The nanobody covers a patch of an adhesin where a helical stretch lies beside a short strand and loop, mixing hydrophobic side chains with acidic residues and lysines.

Target sequence: MKTGDAESGWVHVQNRHFSGKANASQFSISEAEAKAILSSPDVSKIPINNTRSSYNKVTGQTYTLYERVITLDKNIGVDKFNGKPTNTITILTDKHGNLVTATPGRIK

Starting nanobody: QLQLVESGGGLVQAGGSMRLSCAASRNFGLYTMGWHRQAPGKQRELVAKIELGDTDYADSVKGRFTISRDNTKNTVYLQMNSLKVEDTAVYYCAAKSSISGETYWGQGTQVTVSS

Predicted structure:
Amino acid sequence: MKTGDAESGWVHVQNRHFSGKANASQFSISEAEAKAILSSPDVSKIPINNTRSSYNKVTGQTYTLYERVITLDKNIGVDKFNGKPTNTITILTDKHGNLVTATPGRIK
Amino acid sequence: QLQLVESGGGLVQAGGSMRLSCAASRNFGLYTMGWHRQAPGKQRELVAKIELGDTDYADSVKGRFTISRDNTKNTVYLQMNSLKVEDTAVYYCAAKSSISGETYWGQGTQVTVSS
Repeated sequence: MKTGDAESGWVHVQNRHFSGKANASQFSISEAEAKAILSSPDVSKIPINNTRSSYNKVTGQTYTLYERVITLDKNIGVDKFNGKPTNTITILTDKHGNLVTATPGRIK
Repeated sequence: QLQLVESGGGLVQAGGSMRLSCAASRNFGLYTMGWHRQAPGKQRELVAKIELGDTDYADSVKGRFTISRDNTKNTVYLQMNSLKVEDTAVYYCAAKSSISGETYWGQGTQVTVSS
């Protein structure tokens, strides 16, 4: 699990959700558009939908992830669970608001 | 909260080109950006919009106008080619929030196309 650094979170999104592989939901918008969304200060205005506990193997500490869900007017990716287009992005941040990861669709 | 400042307008001869810029006060990744125009005595009309790389144009400007965005500069552009006298209007930048649905407008920039 990546630690709370905005650049580390973006690299995780890039490697997993722009890979072209069906093992993760894939963005269908450009990396530049996705990065603009995920770095927007307006993300913090979205109510927290859920919290999740995670473990950092490097530090040996448990930490909290804050989940937000954005629904847009256009499809932005493909949901790996049903293989269909989705207009929804789920964003996880740490307590400081740093991006940890984001995925098209919902996290189950 | 989001502030928009248009620039690049002015006088141009028919058949000419002009590029409008709209500088946003911050990241607009959660906004649909667009250009509207209002000619004297007419209602404001959508000219072009861009959302997540998808563009849409009014029929009257297709093939002549191109909207683009540079997320690193928080700027949206309208490239206007093959300008006609009928393109004379005040051009407004607009940003519609994907979160609230609220629309923010710039102050407008005058484009005058002379024959």

Every structure and outcome here reflects a computational picture of the interface, with nothing measured at the bench. Numbering runs sequentially along each chain rather than following an antibody scheme. Each step is compared with the baseline, the best design up to that point.

### Step 1: L30V

L30V in CDR1 is expected to give a much weaker binder. Leu30 nestles among the target's Ile37, Ser40, Asp42, Val43 and Ile70, whereas the valine variant cannot be placed reliably. The shorter side chain probably underfills this site.

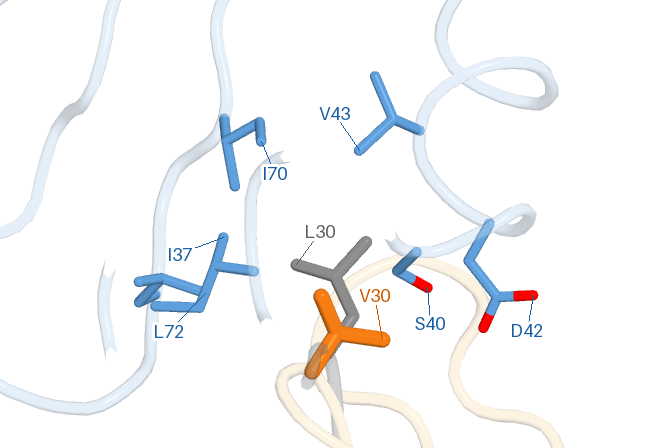
L30V near target Ile37, Val43 and Ile70, with the old side chain gray, the new one orange and target residues blue. Only one of the repeated predictions is pictured each time, with dashes for its possible hydrogen bonds; some don't hold up in repeat predictions, and the text doesn't count them.

### Step 2: L52N

With L52N in CDR2, predicted binding is far weaker. Leu52 rests against the target's Ile29 and Ile37, and asparagine leaves the docking uncertain. A polar amide is likely a poor partner for two isoleucines.

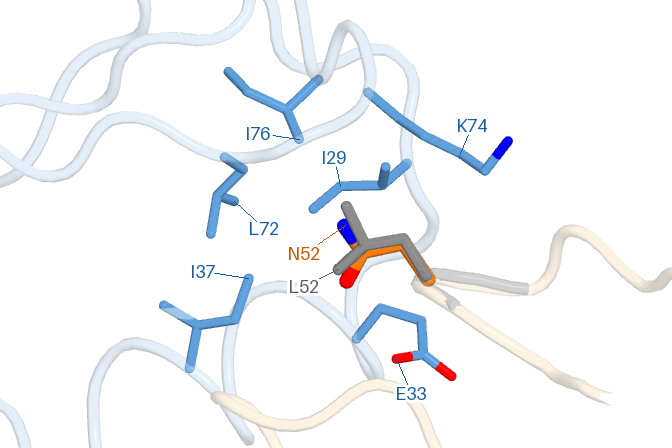
L52N overlaid on the baseline pose, near target Ile29, Glu33 and Ile37.

### Step 3: L30D

L30D also makes for a much weaker predicted binder, with no dependable binding geometry. Aspartate would put a negative charge among leucine's hydrophobic partners and beside the target's Asp42, both plausible penalties.

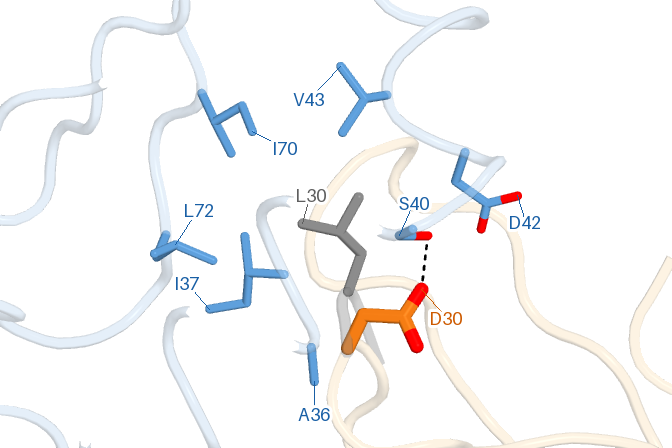
L30D among target Ile37, Asp42 and Val43.

### Step 4: L30Y

The L30Y variant is expected to bind far more weakly, and its placement is again unclear. Tyrosine may be too bulky. With smaller, charged and aromatic replacements all losing, leucine's shape seems to matter along with its hydrophobicity.

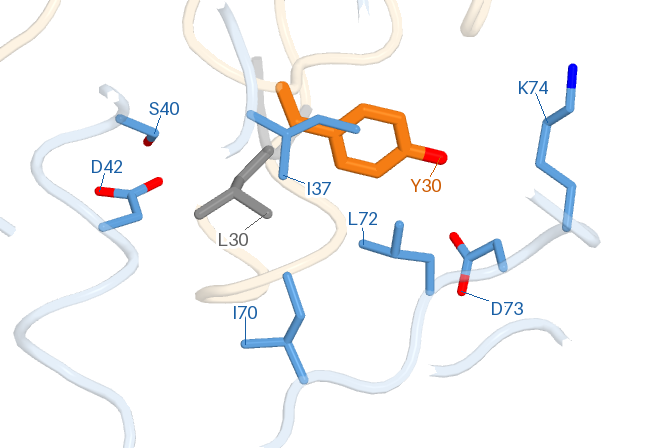
L30Y beside target Ile37, Ile70 and Leu72.

### Step 5: S98Q

S98Q in CDR3 yields a stronger predicted binder and enters the baseline. Serine only grazes the target's Leu72, while glutamine settles against it, so the extra reach probably helps.

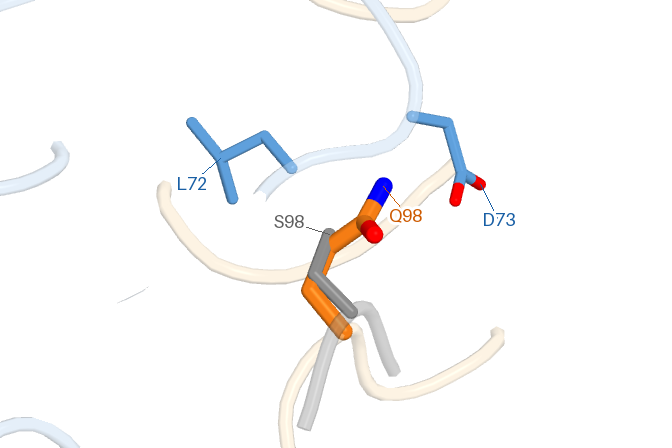
S98Q next to target Leu72 and Asp73.

### Step 6: I99R

Swapping in I99R in CDR3 sharply weakens predicted binding. Ile99 lies against the target's Asp42 and Ile46, but no trustworthy arrangement emerges with arginine. Possible charge pairing with Asp42 apparently cannot replace compact hydrophobic packing.

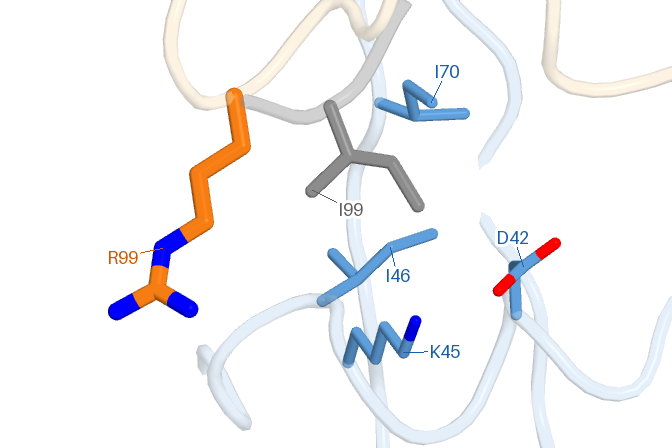
I99R overlaid on the baseline pose, near target Asp42, Lys45 and Ile46.

### Step 7: L30Y/Y31H

The CDR1 pair L30Y/Y31H is expected to be a much weaker binder. It replaces both the well-packed Leu30 and Tyr31, which touches and hydrogen-bonds to the target's Asp42, and the complex becomes uncertain. L30Y was already damaging alone, so this says little about histidine.

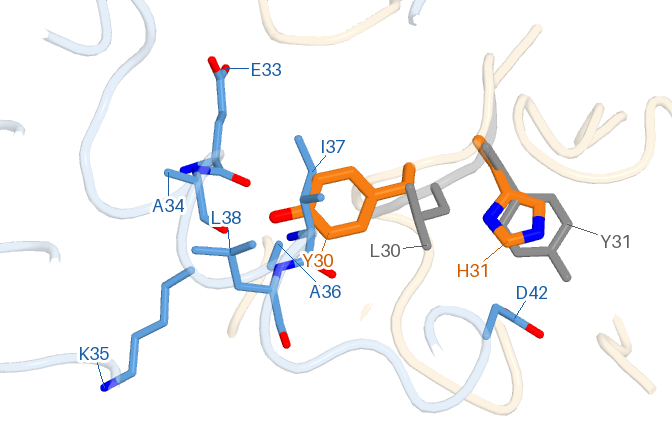
L30Y/Y31H overlaid on the baseline pose, with target Glu33, Ile37 and Asp42.

### Step 8: R26S/Q98H

R26S/Q98H leaves predicted binding about the same and is not kept. In CDR1, Arg26 forms a salt bridge with the target's Asp42 but sits near its positive Lys45, whereas serine merely brushes target Pro41. His98 maintains contact with target Leu72, and the binder's Leu52 picks up target Lys74. Losing an attraction and a repulsion together may even out, though neither swap is tested alone.

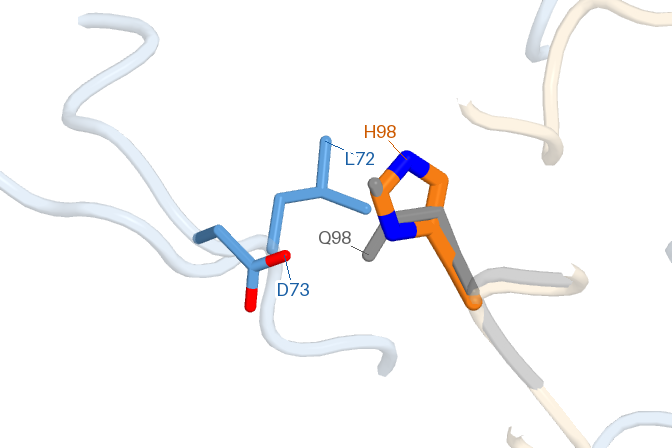
Q98H beside target Leu72 and Asp73.

### Step 9: G53H

A weaker binder is predicted for G53H in CDR2. The backbone hydrogen bond to the target's Glu33 survives, but the binder's neighboring Leu52 loses touch with target Ile29. Adding a side chain may nudge the loop out of position.

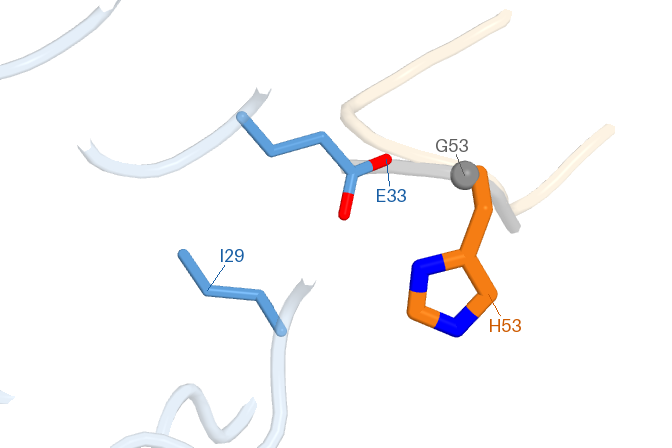
G53H near target Ile29 and Glu33.

### Step 10: N27L

N27L in CDR1 is expected to weaken binding greatly. Asn27 hydrogen-bonds to the target's Ala36 backbone and Ser39 while leaning on its Ser40. Leucine's side chain cannot form those bonds, which may be why no clear docking emerges.

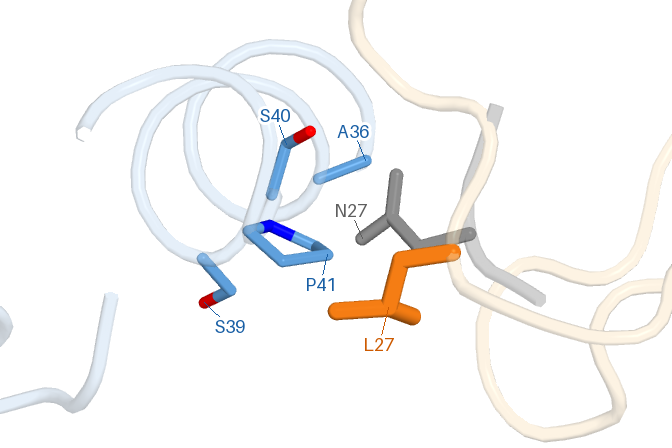
N27L alongside target Ala36, Ser39 and Ser40.

### Step 11: E51F

E51F in CDR2 is expected to give a much stronger binder and becomes the baseline. Glu51 touches the target's Lys74 but sits close to its negative Asp73. Phenylalanine lies across target Leu72, Asp73 and Lys74, probably relieving repulsion while covering more surface.

Elsewhere, the binder's Leu52 gains contact with target Glu33 and a backbone hydrogen bond to target Lys74, and its Arg26 now meets target Pro41.

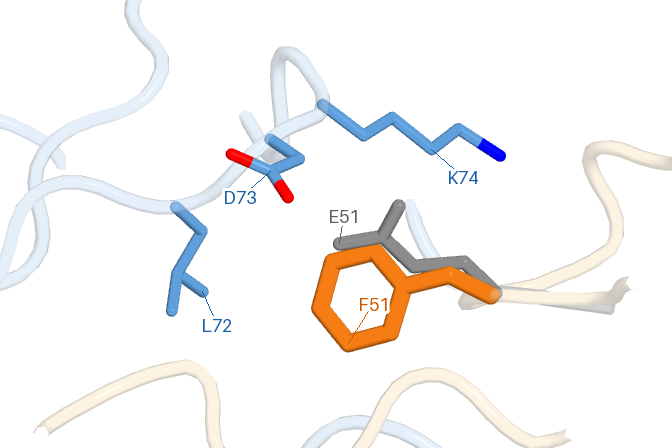
E51F beside target Leu72, Asp73 and Lys74.

### Step 12: N27W/I99Y

Predicted binding is far weaker with N27W/I99Y. Trp27 touches the target's Ala36 but gives up asparagine's hydrogen bond to that backbone and its contact with target Ser40. Tyr99 keeps isoleucine's target partners, Asp42, Lys45 and Ile46. The lost bond is a reasonable suspect given N27L, but either swap could contribute.

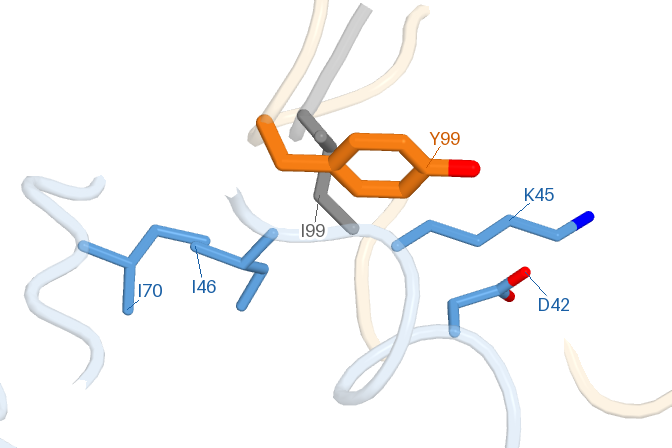
I99Y near target Asp42, Lys45 and Ile46.

### Step 13: F51V

F51V comes out as a weaker predicted binder. Of the ring's three target partners, valine retains only Lys74. The binder's Tyr31 also loses its hydrogen bond to target Asp42, and its Leu52 leaves target Ile29 and Glu33. A new hydrogen bond from binder Thr32 to target Asp73 does not appear to compensate. Valine is uncharged too, so phenylalanine seems to offer more than charge removal.

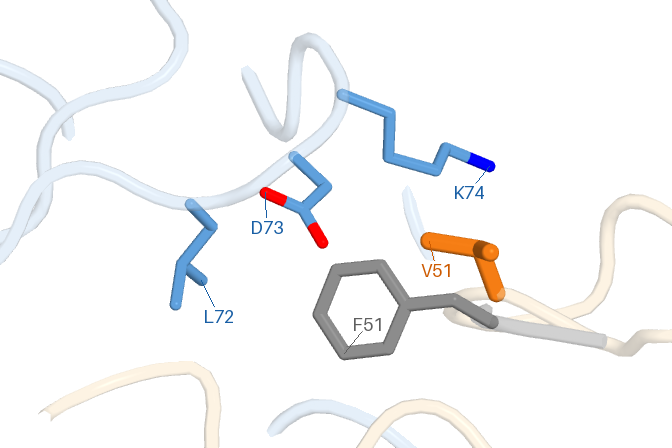
F51V beside target Leu72, Asp73 and Lys74.

### Step 14: D56T/G101R

Together, D56T/G101R are expected to make a stronger binder, and both are carried forward. In CDR3, Arg101 forms a salt bridge with the target's Asp73, where glycine had no lasting contact. Position 56 in CDR2 has no consistent target partner before or after. The bridge is the visible explanation, but the two effects cannot be separated.

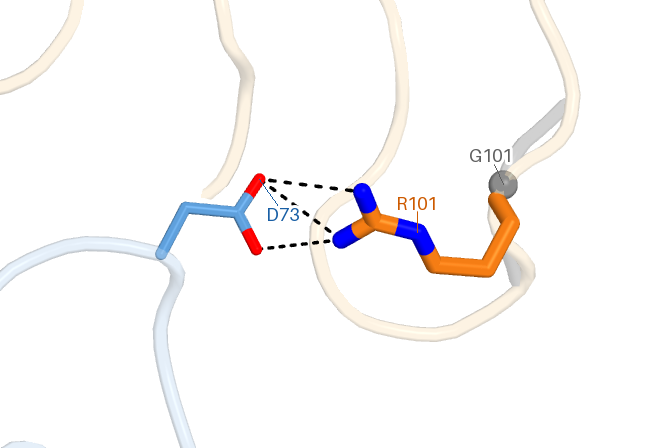
G101R with target Asp73.

### Step 15: L52V

L52V is predicted to bind about equally well, so the baseline stands. Valine keeps the target's Ile29, Glu33 and Lys74 but loses its Ile37 and the backbone bond to Lys74. The binder's Phe51 also slips off target Asp73. Given the asparagine result, hydrophobic character may matter more here than length.

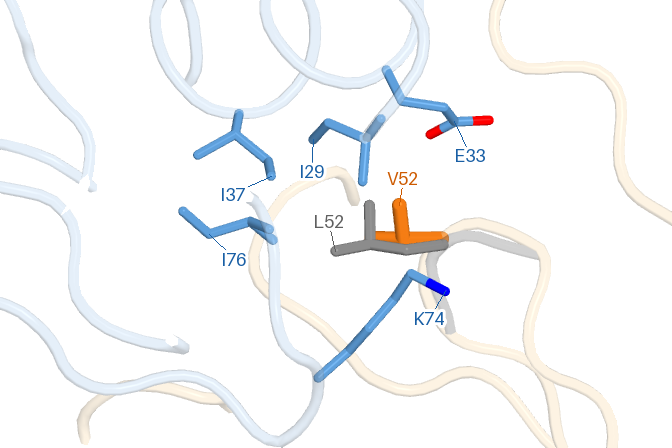
L52V among target Ile29, Glu33, Ile37 and Lys74.

### Step 16: Q98L

A much weaker binder is expected from Q98L. In this baseline, Gln98 contacts the target's Leu72 and Asp73 and hydrogen-bonds to both the backbone and side chain of Asp73. Leucine retains only packing against that aspartate, which the binder's Phe51 no longer touches. The amide's bonds now look important alongside its reach.

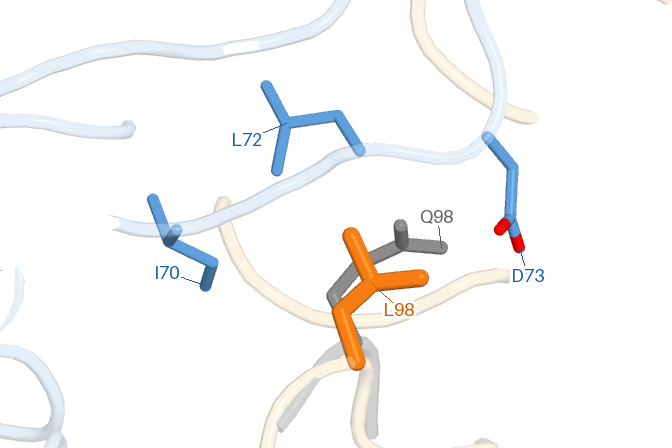
Q98L near target Ile70, Leu72 and Asp73.

### Step 17: L52V/K96R

Expected binding is essentially unchanged by L52V/K96R, and neither swap is kept. Val52 again loses the target's Ile37, this time preserving the backbone bond to target Lys74, while binder Phe51 loses target Asp73. Neither lysine nor arginine at CDR3 position 96 engages the target consistently.

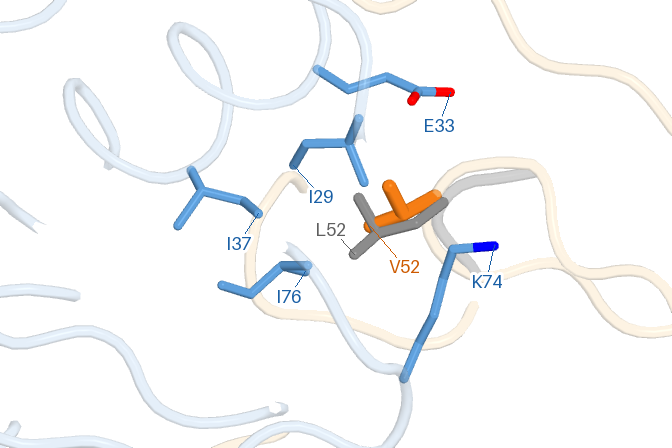
L52V near target Ile29, Ile37 and Lys74.

### What this target wants

The best design carries E51F/D56T/S98Q/G101R. It has a confidently modelled interface and is expected to be a much stronger binder than the starting nanobody.

Final sequence: QLQLVESGGGLVQAGGSMRLSCAASRNFGLYTMGWHRQAPGKQRELVAKIFLGDTTYADSVKGRFTISRDNTKNTVYLQMNSLKVEDTAVYYCAAKSQISRETYWGQGTQVTVSS

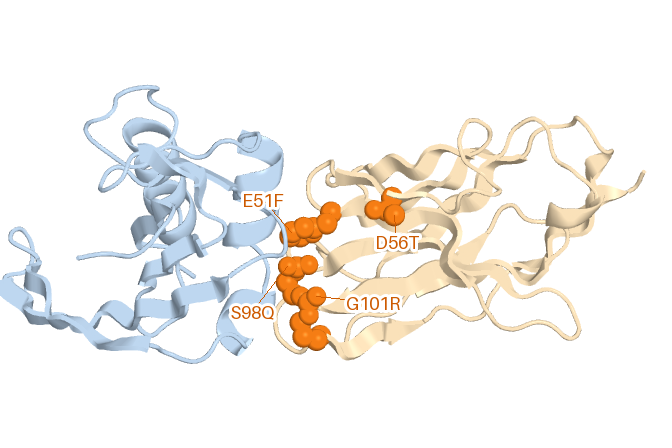
The final complex, with the target pale blue, the binder pale orange and the E51F/D56T/S98Q/G101R side chains as orange spheres.

Against the target's helical stretch, the predictions favor closely fitted aliphatic side chains at binder Leu30 and Ile99, plus the hydrogen-bonding amide of Asn27. Binder position 52 accepts leucine or valine, and glycine is preferred to histidine at 53. The binder's Tyr31 and Arg26 both engage target Asp42, though neither is tested alone and Arg26 may be dispensable.

Along the target's Leu72 to Lys74 loop, they favor an aromatic ring at binder position 51 and polar partners for target Asp73, namely Gln98 and possibly Arg101. The binder's Asp54, never varied, adds a salt bridge to target Lys74.

On the binder, the predictions argue against an acid at 51, polar or charged residues at 30, 52 and 99, a resized Leu30, and hydrophobic replacements for the amides at 27 and 98.